Reading antibody substitutions against a transferrin-binding protein B barrel domain

The target is a Rhodobacterales protein containing a transferrin-binding protein B C-lobe/N-lobe beta barrel domain: MNFIKTLIAGTGLFAVAACGGSNSGSDEFVVSSGVLEEVELPSGDDYAELPSVLKGLVNEFKDLNELNVATVTVPSGSADYSGVLGFGVDDDAYLSGDLAMTANFDDLTFNGTYSNITGQSDEGEALTVIGSVPVATTIRNNGDKVTFDGAAVGDVTLAGAAYRFDANIDGAFGGTDGEVALAQVSGNIYDYAEQEYEEIDGLAMLEQD

The starting binder is an antibody Fv, numbered sequentially along each chain: VH: EVQLQQSGAELVKPGASVKLSCTASGFKYKRLYLHWVKQRPEQGLEWIGRIDLYNGNTKYDPKFQGKATITADTSSNSAYLQLSSLTSEDTAVYYCSRGLGNVALDYWGQGTLVTVSA VL: DIQMTQSPSSLSASLGGKVTITCKASQDIYDQLAWYQHKPGKGPRLLIHYATLLQPGIPSRFSGSGSGRDYSFSISNLEPEDIATYYCLQSLLNWTFGGGTKLEIK

The predicted pose of the binder on its target:
Amino acid sequence: MNFIKTLIAGTGLFAVAACGGSNSGSDEFVVSSGVLEEVELPSGDDYAELPSVLKGLVNEFKDLNELNVATVTVPSGSADYSGVLGFGVDDDAYLSGDLAMTANFDDLTFNGTYSNITGQSDEGEALTVIGSVPVATTIRNNGDKVTFDGAAVGDVTLAGAAYRFDANIDGAFGGTDGEVALAQVSGNIYDYAEQEYEEIDGLAMLEQD
Amino acid sequence: EVQLQQSGAELVKPGASVKLSCTASGFKYKRLYLHWVKQRPEQGLEWIGRIDLYNGNTKYDPKFQGKATITADTSSNSAYLQLSSLTSEDTAVYYCSRGLGNVALDYWGQGTLVTVSA
Amino acid sequence: DIQMTQSPSSLSASLGGKVTITCKASQDIYDQLAWYQHKPGKGPRLLIHYATLLQPGIPSRFSGSGSGRDYSFSISNLEPEDIATYYCLQSLLNWTFGGGTKLEIK
Repeated sequence: MNFIKTLIAGTGLFAVAACGGSNSGSDEFVVSSGVLEEVELPSGDDYAELPSVLKGLVNEFKDLNELNVATVTVPSGSADYSGVLGFGVDDDAYLSGDLAMTANFDDLTFNGTYSNITGQSDEGEALTVIGSVPVATTIRNNGDKVTFDGAAVGDVTLAGAAYRFDANIDGAFGGTDGEVALAQVSGNIYDYAEQEYEEIDGLAMLEQD
Repeated sequence: EVQLQQSGAELVKPGASVKLSCTASGFKYKRLYLHWVKQRPEQGLEWIGRIDLYNGNTKYDPKFQGKATITADTSSNSAYLQLSSLTSEDTAVYYCSRGLGNVALDYWGQGTLVTVSA
Repeated sequence: DIQMTQSPSSLSASLGGKVTITCKASQDIYDQLAWYQHKPGKGPRLLIHYATLLQPGIPSRFSGSGSGRDYSFSISNLEPEDIATYYCLQSLLNWTFGGGTKLEIK
């Protein structure tokens, strides 16, 4: 089960539609305008299996992405953002938590912390999650959009066992003055005990405070 | 067996371009990140950038924007490094390496020597 | 950009001895630091990742420690095969190697 499939181009968040929807076009909802282009969102059975909080995230992400223009000029100064990051871990679990991030547009950084993480197994059992994860990204301007990319890497305890969250964050600012930030989340969670990676897919959305 | 096999040495003239290759085999993960690293003679290691072989996404050190272009062929698990407008400062060994998530480079190719000489 | 200051740039030590190499980051890097051994004519070799985690097959006489901005790497019971240049790498943003430490054994 894949929470989200991502078609991501280069260092800009251009999704090149040349990935061609060959095997995925009929089973996935592709968002092709707004802040992020070519974002694949869960639909059908994949959407129906999500916990309520992740269904809410998907719906609100879609709305924010469609209703905002992409930010094309890097703002000045700094601003704080609050939001949510939610993701699925293969077929095993769903997690969501709070993002608190600060953009420094003069230094081109968008950094913060992913915290208050809660989880649910694929069978609906609550999973205790302890720990917070630093998030570090670089702001870029390729002339068309103000984007950001980086990673969220850090240790958490999930259901009593140690894991490393190891996620790519690839996003863009929306609104005339960067009022929203939307990102796709991909990568892995590392199981220290089993020495195995499990793939993750997710979304993040933030609004300026 | 896990391997990163790089293309052979290149002798090129200033102003030209060169394209280096790196082919991964024996890896089981479908998402594979390949990185490029430069080492000039008697100097340290410099990270150039990386590509996600699954979706083609690239990231670069700002110093290499415009100099380096990283591409991939996912059907062959290969990445390529193109260097443009070559100068003597581009004379170096170029390594490819596999990303261990976002925390390290755990497998390395043998390196490709590029010599830029008039 | 995150700057990595690696010290010393070169080092000479006796067989059986212990050496320590340091890397200091210009900002917190949250243990996203790796250590590499590099010998002429070969690709670098990952020794330690995430500041302290020893790679499979690497002898336990290699160790890493530190947090925040300040990280250390040590080799105990030095052997002739340890002659190499050693590098740290931060992987938080736009990956940066330290300047390297050339180890000689006298």

The site lies mostly on beta strands. Heavy CDR-H3 sits near target Asp166, Asn168 and Tyr197, CDR-H1 reaches Glu199, and the light chain covers Pro134, Ala136, Val153 and Arg164. All structures and binding changes here are computed, not measured. Each design is compared with the parent sequence, the best so far.

The heavy Gly101→Leu variant should bind less tightly than the parent sequence. This CDR-H3 glycine only grazes target Asp166 and Tyr197. Leucine reaches Gly187 and Glu199, but the pose shifts and heavy Tyr29 and Lys30 lose their contacts, suggesting little room for a side chain.

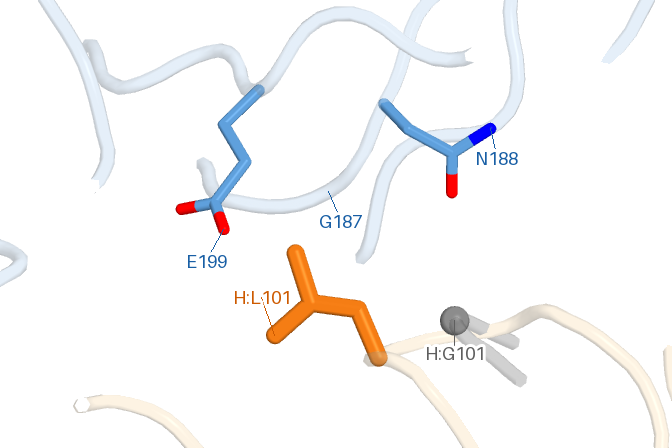
Heavy Gly101→Leu near target Gly187, Asn188 and Glu199, with the old binder laid onto the new pose (old side chain gray, new orange, target blue). Only one of the repeated predictions is pictured each time, with dashes for its possible hydrogen bonds; some don't hold up in repeat predictions, and the text doesn't count them.

Heavy Gly101→Asn confers greatly diminished predicted binding. No reliable pose emerges, so its contacts cannot be read. With both a polar and a nonpolar replacement losing ground, glycine's smallness or backbone freedom probably matters, and it stays.

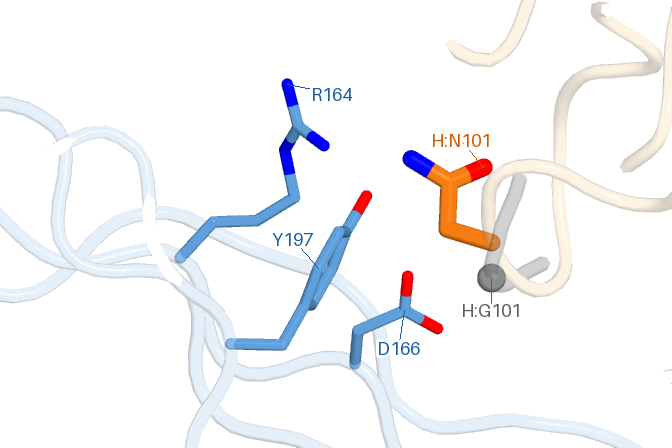
Heavy Gly101→Asn laid onto the parent's pose, near target Arg164, Asp166 and Tyr197.

With heavy Thr58→Ser, the antibody is predicted to bind more tightly. Neither residue touches the target consistently from this CDR-H2 position. The pose shifts, but the contacts do not explain the gain. Ser58 joins the parent sequence.

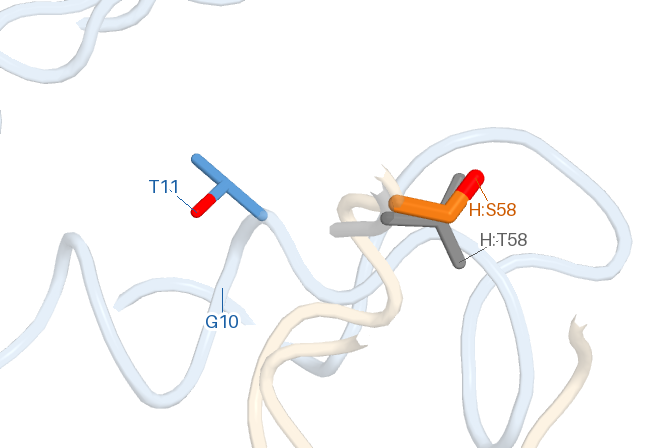
Heavy Thr58→Ser with target Gly10 and Thr11.

With heavy Asn102→Arg installed, the model predicts a superior binder. In CDR-H3, asparagine rests against target Ala151 and hydrogen-bonds to Asp166 and Asn168. Arginine still engages these residues, adds Ala167 and forms a salt bridge with Asp166. As the pose adjusts, the backbone of heavy Lys30 and Arg31 bonds to target Glu199. A long, positive hydrogen-bond donor seems suited to this acidic, polar patch, and it is carried forward.

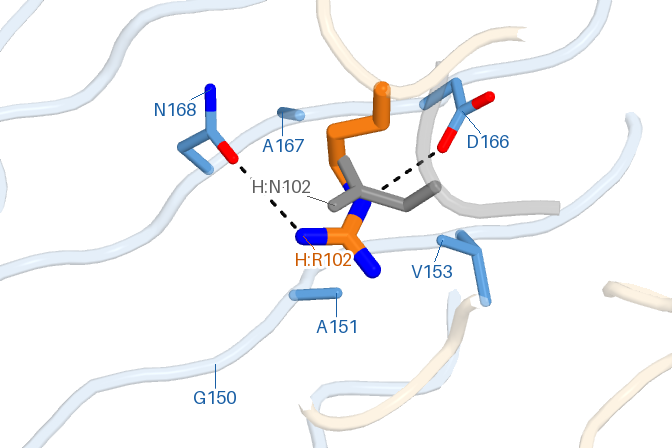
Heavy Asn102→Arg among target Ala151, Asp166, Ala167 and Asn168.

For heavy Arg31→Lys, predicted affinity roughly matches the parent's. Lysine preserves this CDR-H1 position's backbone bond to target Glu199 but drops the salt bridge to Asp201, while heavy Leu100 loses contact with target Tyr197. The bridge appears dispensable. Arg31 remains.

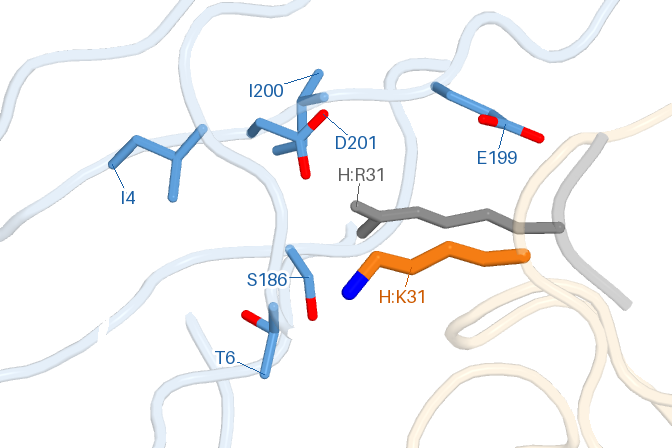
Heavy Arg31→Lys near target Ser186, Glu199 and Asp201.

The heavy Asn55→Ser variant should bind about as well as the parent sequence. Shortening this CDR-H2 side chain removes a contact with target Ala15, which apparently contributes little. The substitution is not kept.

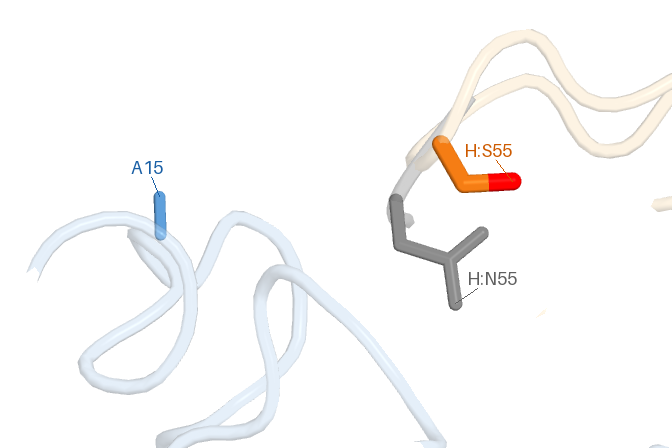
Heavy Asn55→Ser beside target Ala15.

Together, heavy Val103→Asp and light Leu53→Val confer improved predicted binding. In CDR-H3, valine's contact with target Tyr197 gives way to an aspartate close to Asp166, where like charges would normally repel. Heavy Arg102 loses its salt bridge but gains a hydrogen bond to the backbone of target Gly150. In CDR-L2, light residue 53 trades target Tyr190 for Tyr192. These contacts offer no clear explanation, and neither substitution can be credited alone. Both enter the parent sequence.

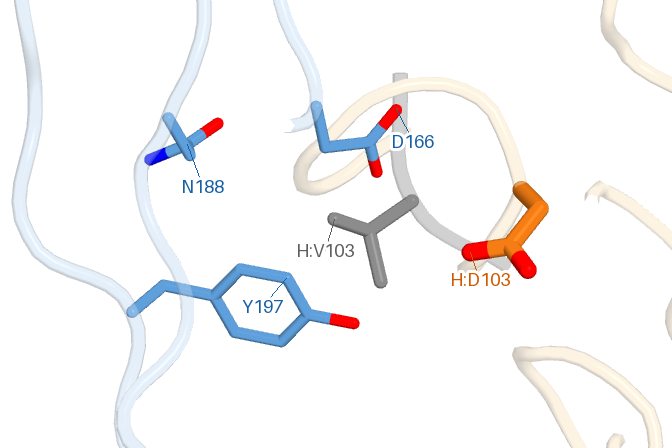
Heavy Val103→Asp near target Asp166, Asn188 and Tyr197.

With light Tyr30→Thr and Leu92→Tyr, the antibody is expected to bind more loosely. In CDR-L1, threonine keeps the backbone bond to target Arg164 but loses the ring's contact with Pro134. In CDR-L3, Tyr92 retains target Ala136 and adds Val153, while neighboring Leu93 leaves Thr137. Lost packing or added crowding could be responsible, and the pair is dropped.

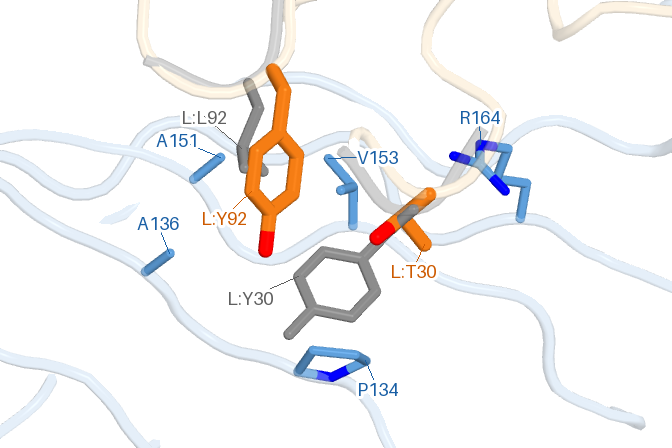
Light Tyr30→Thr and Leu92→Tyr near target Pro134, Ala136, Val153 and Arg164.

With heavy Tyr54→Pro installed, the model gives a roughly equivalent binder. This CDR-H2 tyrosine only brushes target Thr6, and proline makes no lasting contact, so the ring probably supplies little. The parent is unchanged.

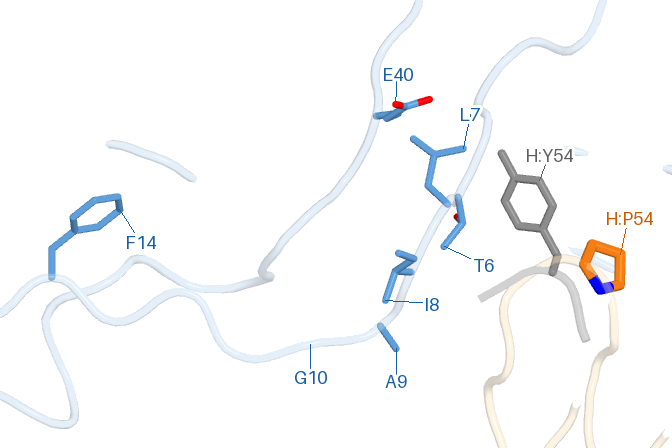
Heavy Tyr54→Pro near target Thr6, Leu7 and Phe14.

For heavy Tyr29→Ser with heavy Arg102→Phe, predicted affinity decreases. Serine scarcely reaches target Glu199, which tyrosine lay against, and heavy Arg31 loses its backbone bond there. Phenylalanine touches target Asn168 and Gly187, but arginine's hydrogen bonds to Gly150, Asp166 and Asn168 disappear. Either loss could matter, and a bond gained between light Asn94 and target Arg140 does not appear to compensate. Neither substitution is kept.

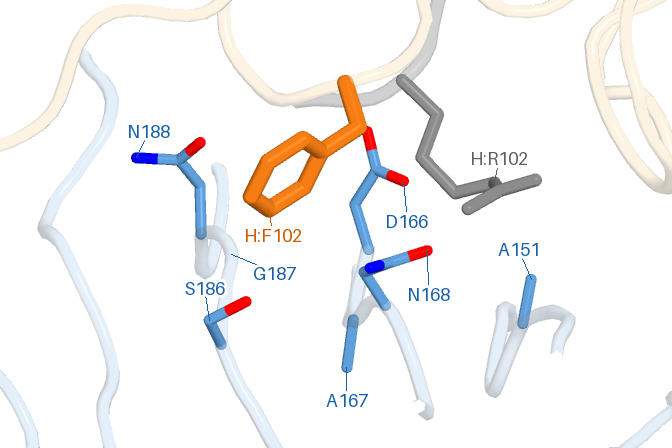
Heavy Arg102→Phe near target Asp166, Asn168 and Gly187.

The light Leu92→Ile variant should bind about as well as the parent sequence. Isoleucine keeps target Ala136 and adds Val153. Either aliphatic shape seems to suit this nonpolar patch, and an extra contact need not help. Leucine stays.

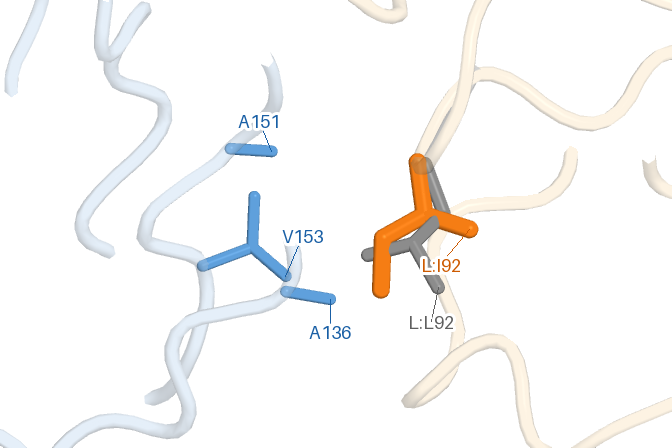
Light Leu92→Ile near target Ala136, Ala151 and Val153.

Heavy Tyr54→Phe confers essentially no change in predicted binding. Without the hydroxyl, the faint contact with target Thr6 is gone. As with proline, the position looks peripheral, and tyrosine is retained.

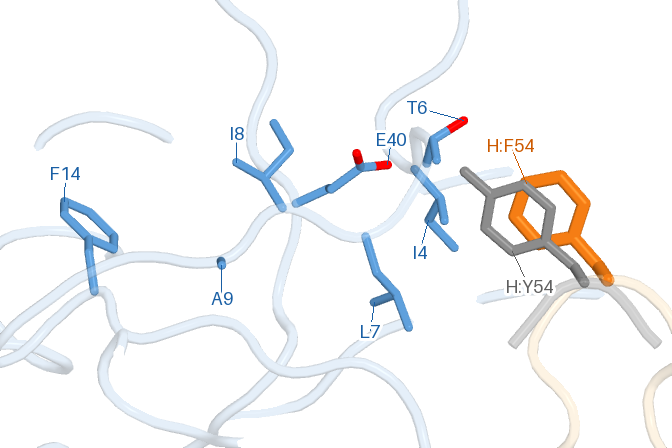
Heavy Tyr54→Phe near target Thr6, Leu7 and Phe14.

With heavy Lys30→Phe, the antibody is predicted to bind much like its parent. Phenylalanine still lies against target Glu199, but the pose shifts, and heavy residues 30 and 31 lose their backbone bonds to it. Heavy Tyr29 leaves Glu199 too. Meanwhile, heavy Arg102 regains its salt bridge to target Asp166 and replaces Gly101 in bonding to Asn188, and light His49 bonds to target Tyr190. Gains and losses may cancel. Lys30 remains.

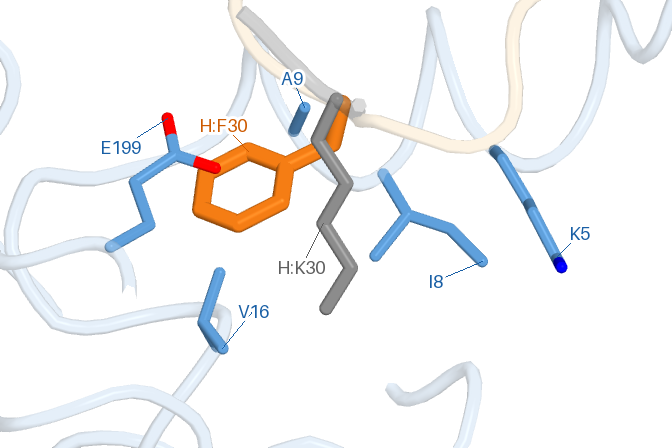
Heavy Lys30→Phe near target Lys5, Val16 and Glu199.

With heavy Lys59→Ser and light Leu92→Trp installed, the model predicts a far inferior binder. In CDR-H2, serine gives up lysine's salt bridge to target Asp170. Tryptophan spreads from target Ala136 onto Pro134, Ala151 and Val153, but light Leu93 again leaves Thr137, as it did beside Tyr92. The missing charge pair, the bulky ring or both may be at fault. The pair is dropped.

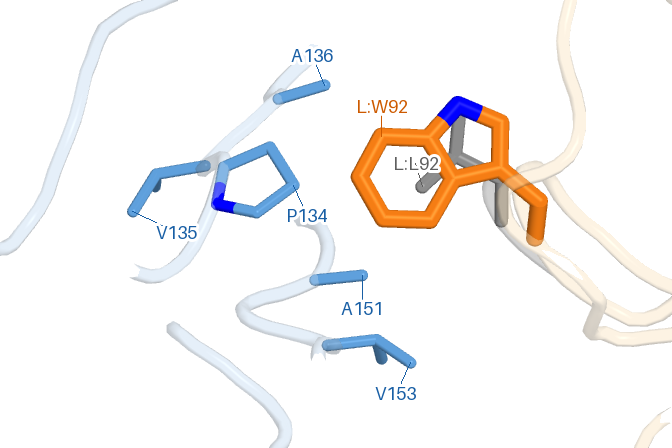
Light Leu92→Trp against target Pro134, Ala136, Ala151 and Val153.

The best design carries heavy Thr58→Ser, Asn102→Arg and Val103→Asp with light Leu53→Val. It is predicted to bind far better than the start, through a confidently modelled interface: VH: EVQLQQSGAELVKPGASVKLSCTASGFKYKRLYLHWVKQRPEQGLEWIGRIDLYNGNSKYDPKFQGKATITADTSSNSAYLQLSSLTSEDTAVYYCSRGLGRDALDYWGQGTLVTVSA VL: DIQMTQSPSSLSASLGGKVTITCKASQDIYDQLAWYQHKPGKGPRLLIHYATVLQPGIPSRFSGSGSGRDYSFSISNLEPEDIATYYCLQSLLNWTFGGGTKLEIK

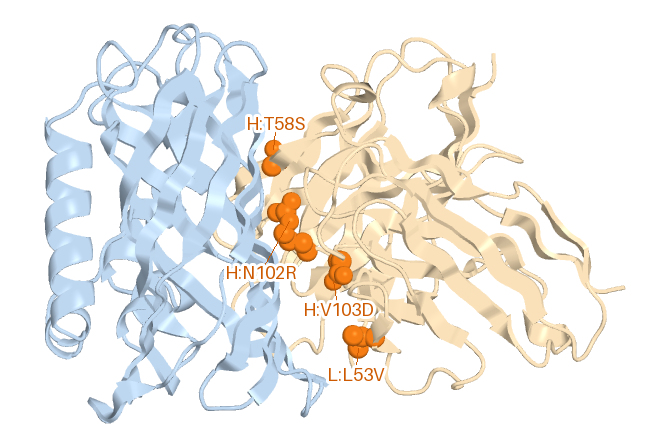
The final complex, with target pale blue, binder pale orange and side chains differing from the start as orange spheres.

At the center of this site, the predictions favor glycine at heavy 101, close to target Asn188, and arginine at heavy 102, reaching Gly150, Asp166 and Asn168. Around them, the best model sets heavy Tyr29 and the CDR-H1 backbone against target Glu199, heavy Leu100 against Tyr197, and positive heavy Lys59 opposite Asp170. Light Gln32 and Tyr50 hydrogen-bond to target Asp166, light Tyr30 covers Pro134, and aliphatic light residues 92 and 93 lie over Ala136. Heavy Ser58 is favored for unclear reasons, and heavy Asp103 and light Val53 are supported only as a pair. Heavy 30, 31, 54 and 55 tolerate the replacements tried.

The predictions argue most clearly against enlarging heavy Gly101. More tentatively, because these come from paired substitutions, they disfavor aromatic rings at light 92 or heavy 102, and shortening heavy Tyr29, heavy Lys59 or light Tyr30.